# A helical minibinder against a fish EF-hand protein

A surface that mixes hydrocarbon with positive charge asks a partner to cover nonpolar groups without leaving charged ones stranded away from water. The site on this EF-hand domain-containing protein from teleost fish posed that problem: its helices presented valine, leucine, methionine and phenylalanine alongside lysine and arginine, and ended in a tail rich in glycine and lysine.

Target sequence: MAELQPNFTGPIVKYSMSRLEKAIVSMVEVFEGYATKDDKNRQLSGTELAELMKKELASPEFHGKVEPAVLQEAMTNLDKNHDGEINFREFSMFLATLARGYYRARNKGKGNKGKPDKPE

The starting binder had 82 residues and met the site mainly through its first helix, with its second lying near the tail.

Starting sequence: SPELKEKEEAIEDMITMTKMFILFDTLDLMEWRAELRQAPPSEIKRRRQLIRDIRDDIQEIRELKEELRELKRELAEVRAQQ

The two are predicted to dock like this:
Amino acid sequence: MAELQPNFTGPIVKYSMSRLEKAIVSMVEVFEGYATKDDKNRQLSGTELAELMKKELASPEFHGKVEPAVLQEAMTNLDKNHDGEINFREFSMFLATLARGYYRARNKGKGNKGKPDKPE
Amino acid sequence: SPELKEKEEAIEDMITMTKMFILFDTLDLMEWRAELRQAPPSEIKRRRQLIRDIRDDIQEIRELKEELRELKRELAEVRAQQ
């Protein structure tokens, strides 16, 4: 069997993804890892979404957002055709919502940085 | 028409996003109200900040609900054209 030259004969093209690019790639890969439908029409079931949320959003900051009642209402809002599944477009909306909520939580109460309260 | 279908889908996406924002803002509101109920009266600055955050969140939820009503009306108009 003849093999083509696999090694580079010219300069190595270095490609390093930024933090934002890595975040985007990670979101896609996480979705694909949990969505078990065929390659052309990957979708998450409610069960797969719950598993994704439980495994990938385990930090304390997200615990309230992964409770079953919250996930059920989130599915109801996201699943426009009511077939019980979420495509990547809908998943992206969910991630944006999580990111917005996290950003808001970090910025609440920051408008009054100062000394500790007086003792009472 | 393809243009109307694209507009319909965009409005449906905006509705979905607005519903999700309302849901999560409401959860935050409930958490902060519970925190305020538990905060000792002596923690004056903490209580004042919580009251401001709660007030701001209530106003944001009101604005999101108004946006949701407008989007639903616009969706109905687009659908009526098809």

All structures and outcomes were computed rather than measured, and each change in binding reflects how a structure prediction model rated that variant's interface. Every design was made from, and compared with, the best so far, called the incumbent.

## 1. Arg52 to glutamine

With glutamine in place of the binder's Arg52, the design ranked about the same as the start, which remained the incumbent. Neither side chain at this second-helix position held a steady contact with the target, so there was apparently little to gain or lose.

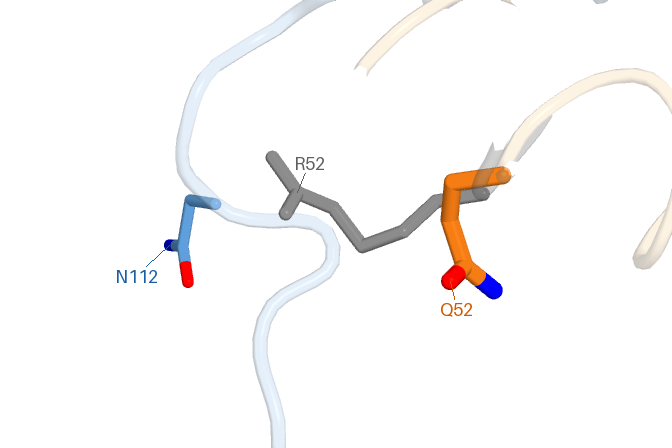
Glutamine (orange) in place of binder Arg52 (gray), with target Asn112 (blue). The close-ups each come from a single predicted structure, whose polar contacts are dashed; the text counts only contacts that most of the models share.

## 2. Phe24 to tryptophan

Tryptophan in place of Phe24 raised predicted affinity sharply, and this design became the incumbent. From the first helix, phenylalanine had rested against the target's Lys65, Thr97 and Leu98. Tryptophan kept those partners, reached Val70 and Phe94, and formed a hydrogen bond to Thr97. Its larger ring probably filled the space better while offering an NH group that phenylalanine lacks. Among the shifts elsewhere, binder Asp56 gained a salt bridge to target Arg104.

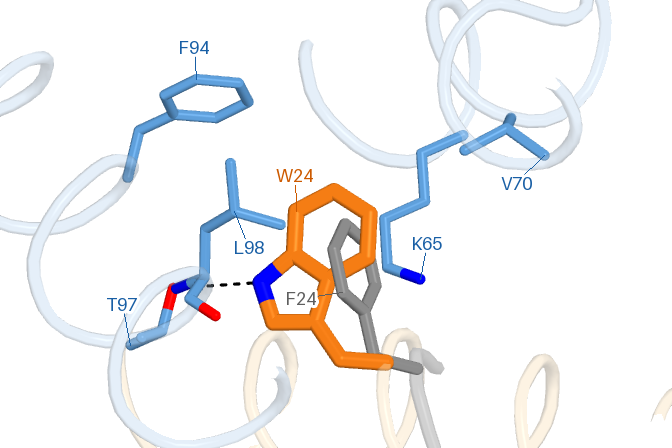
Tryptophan in place of Phe24, with target Lys65, Val70, Phe94, Thr97 and Leu98.

## 3. Leu23 to histidine

The design with histidine in place of Leu23 ranked far worse and was set aside. This first-helix leucine had lain against target Glu73 and Ala74. The mutant could not be placed reliably on the target, so its contacts were unknown, but a polar ring may have been ill suited to a spot that hydrocarbon had covered.

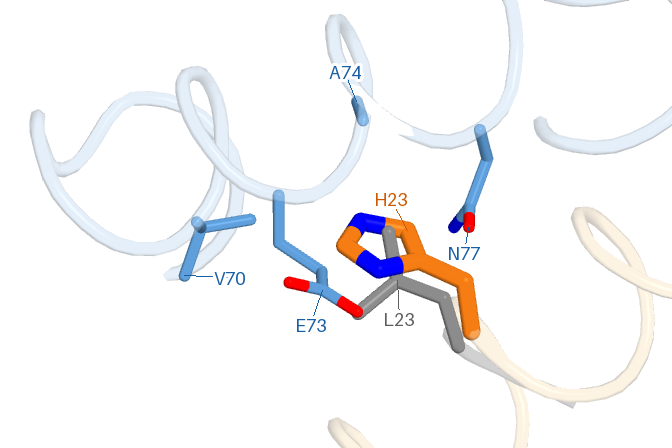
Histidine in place of Leu23, with target Val70, Glu73, Ala74 and Asn77.

## 4. Trp24 to serine

With serine in place of Trp24, predicted affinity fell steeply, and tryptophan stayed. No dependable model of the complex emerged. Serine can form hydrogen bonds, but it was presumably far too small to replace a ring that had spanned target Lys65, Val70, Phe94, Thr97 and Leu98.

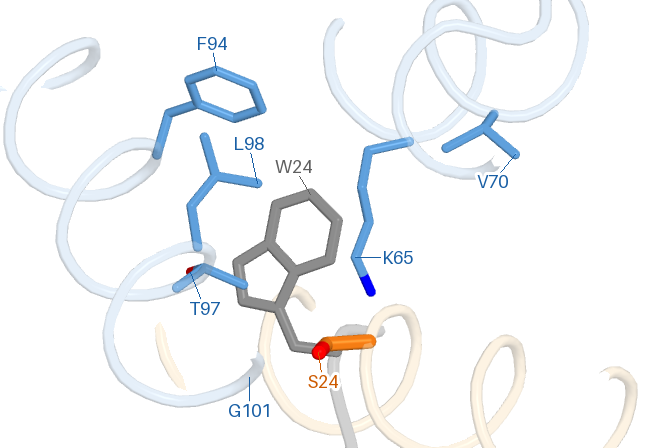
Serine in place of Trp24, with target Lys65, Val70, Phe94, Thr97, Leu98 and Gly101.

## 5. Lys19 to serine and Leu50 to arginine

Serine in place of Lys19, together with arginine in place of Leu50, ranked worse, and neither was kept. On the first helix, serine still touched target Asn77; on the second, arginine only grazed target Gly109, as leucine had. Elsewhere, binder Lys45 parted from target Asp117, and binder Asp56 lost its salt bridge to target Arg104. These contacts did not reveal which mutation was responsible.

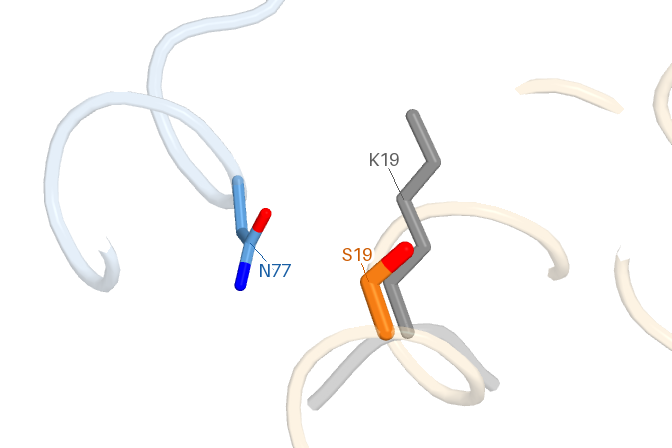
Serine in place of Lys19, with target Asn77.

## 6. Leu27 to valine

Valine in place of Leu27 ranked better and joined Trp24 in a new incumbent. Leucine had touched target Val70, whereas valine met both Val70 and Gly64. A turn along the first helix, binder Glu31 gained a hydrogen bond to that glycine's backbone. The shorter side chain may have let the helix settle closer, although binder Lys45 lost contact with target Asp117.

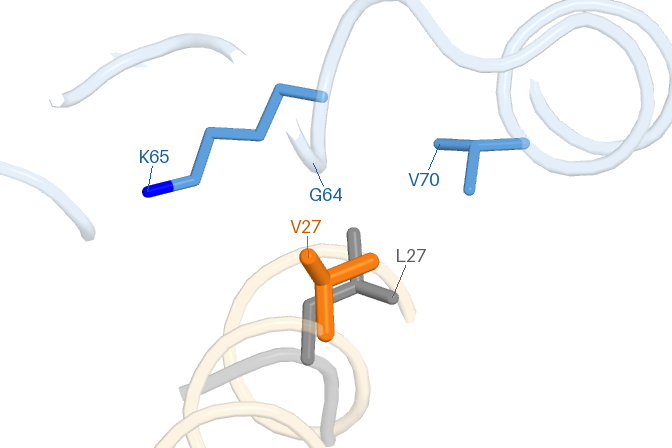
Valine in place of Leu27, with target Gly64, Lys65 and Val70.

## 7. Gln49 to methionine

Methionine in place of Gln49 left predicted affinity essentially unchanged, and the incumbent stood. On the second helix, glutamine had only brushed target Lys108. Methionine settled against target Gly109, whose backbone also gained a hydrogen bond from binder Asp53. Such contacts with a probably flexible tail may have been worth little.

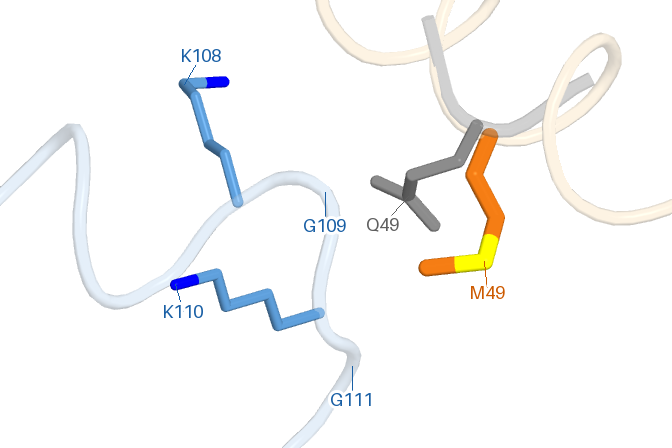
Methionine in place of Gln49, with target Lys108, Gly109, Lys110 and Gly111.

## 8. Trp24 to phenylalanine

Predicted affinity fell with phenylalanine in place of Trp24, so the reversal was dropped. The smaller ring still met target Lys65, Phe94, Thr97 and Leu98, but gave up Val70 and the hydrogen bond to Thr97. Tryptophan's reach and polar NH thus appeared to matter with valine at binder position 27 as well.

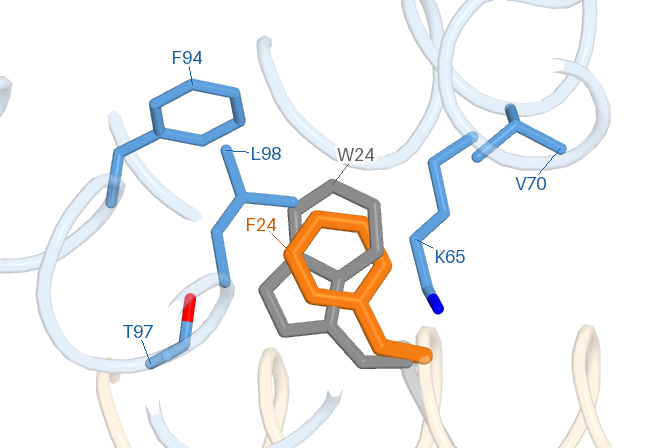
Phenylalanine in place of Trp24, with target Lys65, Val70, Phe94, Thr97 and Leu98.

## 9. Phe21 to alanine

Alanine in place of Phe21 ranked about level with the incumbent and was not adopted. The first-helix ring had leaned on target Thr97 and Arg100, which alanine scarcely reached, while binder Asp53 gained a hydrogen bond to the backbone of target Gly109. Despite its size and place in the interface, this ring seemed dispensable.

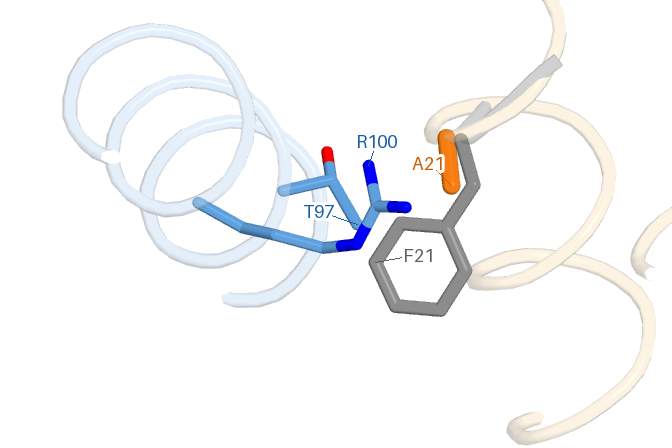
Alanine in place of Phe21, with target Thr97 and Arg100.

## 10. Asp13 to tryptophan

Putting tryptophan in place of Asp13 made no clear difference to the ranking, and aspartate stayed. Salt bridges from this first-helix position to target Lys80 and Arg89 gave way to packing against Arg89 and Met93, and binder Met17 lost touch with target Thr97. The new packing may have roughly repaid those losses.

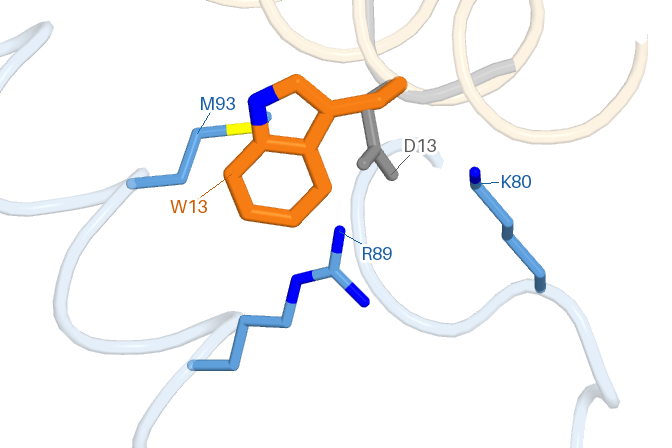
Tryptophan in place of Asp13, with target Lys80, Arg89 and Met93.

## 11. Glu31 to glycine

With glycine in place of Glu31, predicted affinity held steady and the incumbent was retained. The hydrogen bond to the backbone of target Gly64 disappeared, and glycine made no lasting contact, though binder Asp57 came to rest against target Lys108. That hydrogen bond was therefore unlikely to explain the earlier benefit of the binder's Val27.

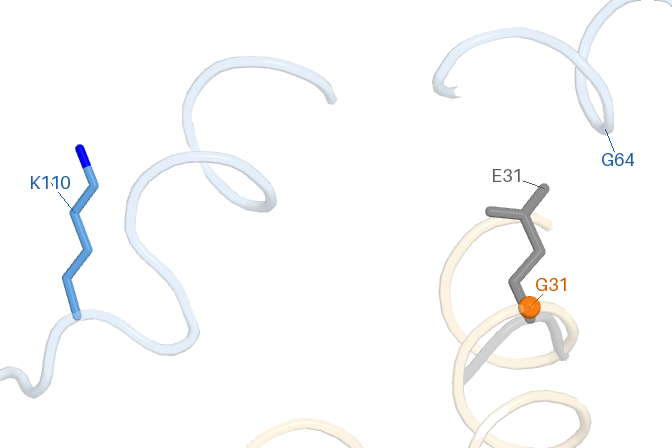
Glycine in place of Glu31, with target Gly64 and Lys110.

## 12. Asp56 to glutamate

Glutamate in place of Asp56 ranked much the same and was not carried forward. In the incumbent, this second-helix aspartate only skimmed target Arg104 and Lys108; the longer glutamate formed a salt bridge with Lys108. Exposed ion pairs compete with water, which may explain the lack of a gain.

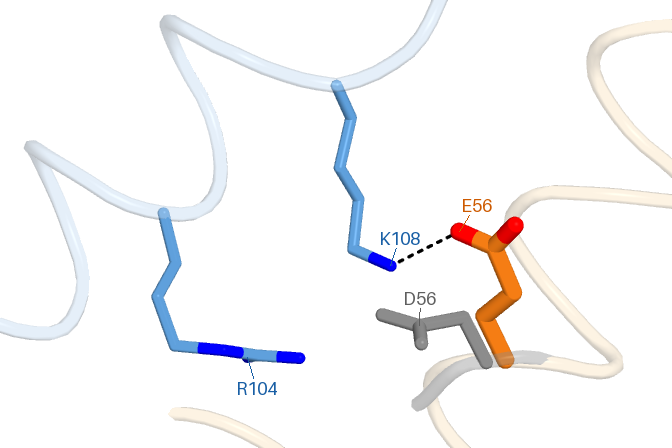
Glutamate in place of Asp56, with target Arg104 and Lys108.

## 13. Glu60 to tyrosine

The ranking hardly moved with tyrosine in place of Glu60, so the incumbent stood. From the second helix, glutamate had formed salt bridges with target Arg100 and Arg104. Tyrosine hydrogen-bonded to Arg100 and preserved the packing against Arg104, apparently an adequate substitute for the charge.

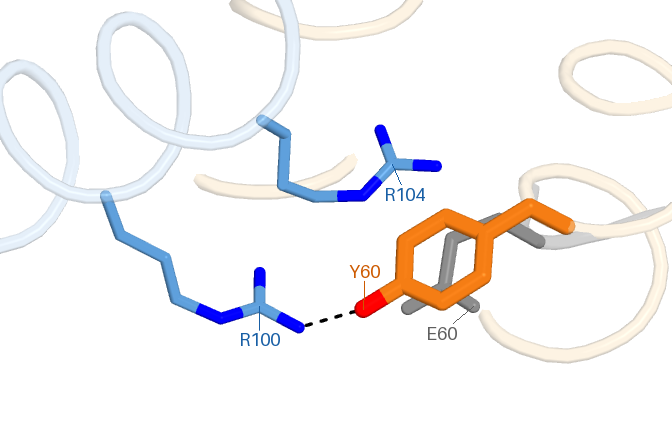
Tyrosine in place of Glu60, with target Arg100 and Arg104.

## 14. Trp24 to leucine

Leucine in place of Trp24 ranked far worse and was discarded. Like phenylalanine, it touched target Lys65, Phe94, Thr97 and Leu98 but lacked the Val70 contact and the Thr97 hydrogen bond. Its partners alone could not explain the larger penalty; a broad, flat ring probably covered them better than a branched chain.

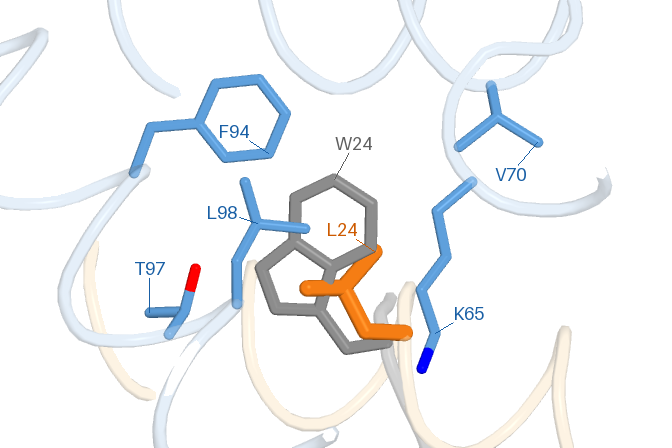
Leucine in place of Trp24, with target Lys65, Val70, Phe94, Thr97 and Leu98.

## 15. Glu31 to glutamine and Asp57 to lysine

Glutamine in place of Glu31 and lysine in place of Asp57 together lowered predicted affinity, and both were dropped. Glutamine lost the hydrogen bond to target Gly64. On the second helix, lysine put a positive charge beside target Arg104, formerly aspartate's salt-bridge partner. Binder Asp25 also lost its bridges to target Arg100 and Arg104. Since glycine had been tolerated at binder position 31, repulsion was the likelier cause, though neither mutation was tested alone.

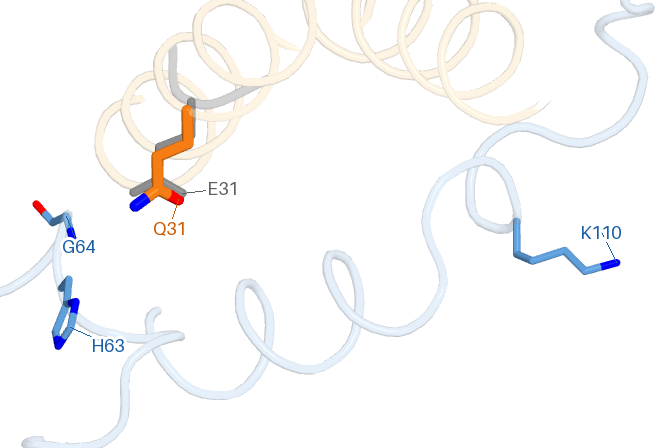
Glutamine in place of Glu31, with target His63, Gly64 and Lys110.

## 16. Glu12 to aspartate and Asp53 to asparagine

With aspartate in place of Glu12 and asparagine in place of Asp53, predicted affinity rose, and both entered the incumbent. On the first helix, aspartate formed a salt bridge with target Lys80, which glutamate had hardly reached. On the second, asparagine kept the contact with target Lys108 and added a hydrogen bond to the Gly109 backbone. The binder's loop residues Ser42 and Glu43 also gained hydrogen bonds to the target backbone at Asp117 and Gly114, respectively. Either mutation, or both, could have supplied the gain.

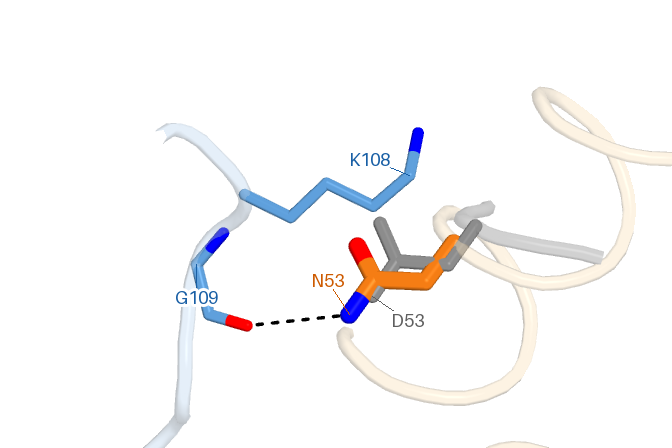
Asparagine in place of Asp53, with target Lys108 and Gly109.

## 17. Trp24 to phenylalanine and Trp32 to tyrosine

A design with phenylalanine in place of Trp24 and tyrosine in place of Trp32 ranked worse, leaving the incumbent unchanged. Phenylalanine again missed target Val70 and the Thr97 hydrogen bond. Farther along the first helix, tyrosine lay against target Lys108 as tryptophan had, while binder Asp56 lost its salt bridge to that lysine. The earlier result with Phe24 suggested it could account for the decline, but tyrosine's share remained unresolved.

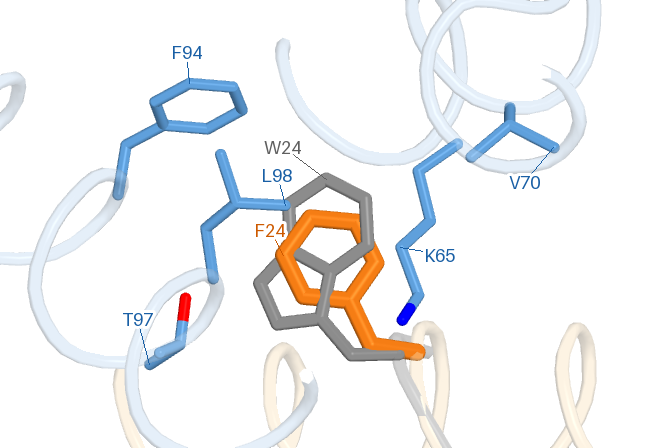
Phenylalanine in place of Trp24, with target Lys65, Val70, Phe94, Thr97 and Leu98.

## What the predictions favored

Design 16 was the best overall and ranked far better than the start. It carried Asp12, Trp24, Val27 and Asn53, and its interface was predicted with confidence.

Final sequence: SPELKEKEEAIDDMITMTKMFILWDTVDLMEWRAELRQAPPSEIKRRRQLIRNIRDDIQEIRELKEELRELKRELAEVRAQQ

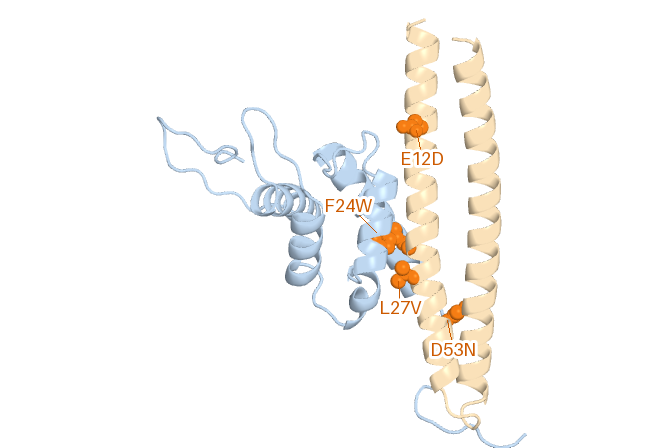
The whole final complex, with the target pale blue, the binder pale orange and the side chains that differ from the start as orange spheres.

The predictions favored a nonpolar face on the binder's first helix, anchored by tryptophan at position 24, whose ring covered target Val70, Phe94 and Leu98 while hydrogen-bonding to Thr97. Beside it, they preferred leucine to histidine at binder position 23 and compact valine to leucine at 27. The binder's Thr16, Met17 and Met20 extended this face but were never varied.

Around that core, the best design met the target's lysines and arginines with acidic groups, including binder Asp25, Asp28 and Asp57, while Asp12 and Asn53 were favored as a pair. Binder positions 13, 21, 31, 49, 52, 56 and 60 each tolerated a substitution, so an individual contact was a poor guide to predicted affinity. The predictions argued against a smaller side chain at 24, a polar ring at 23 and, less certainly, a positive charge at 57 facing the target's Arg104.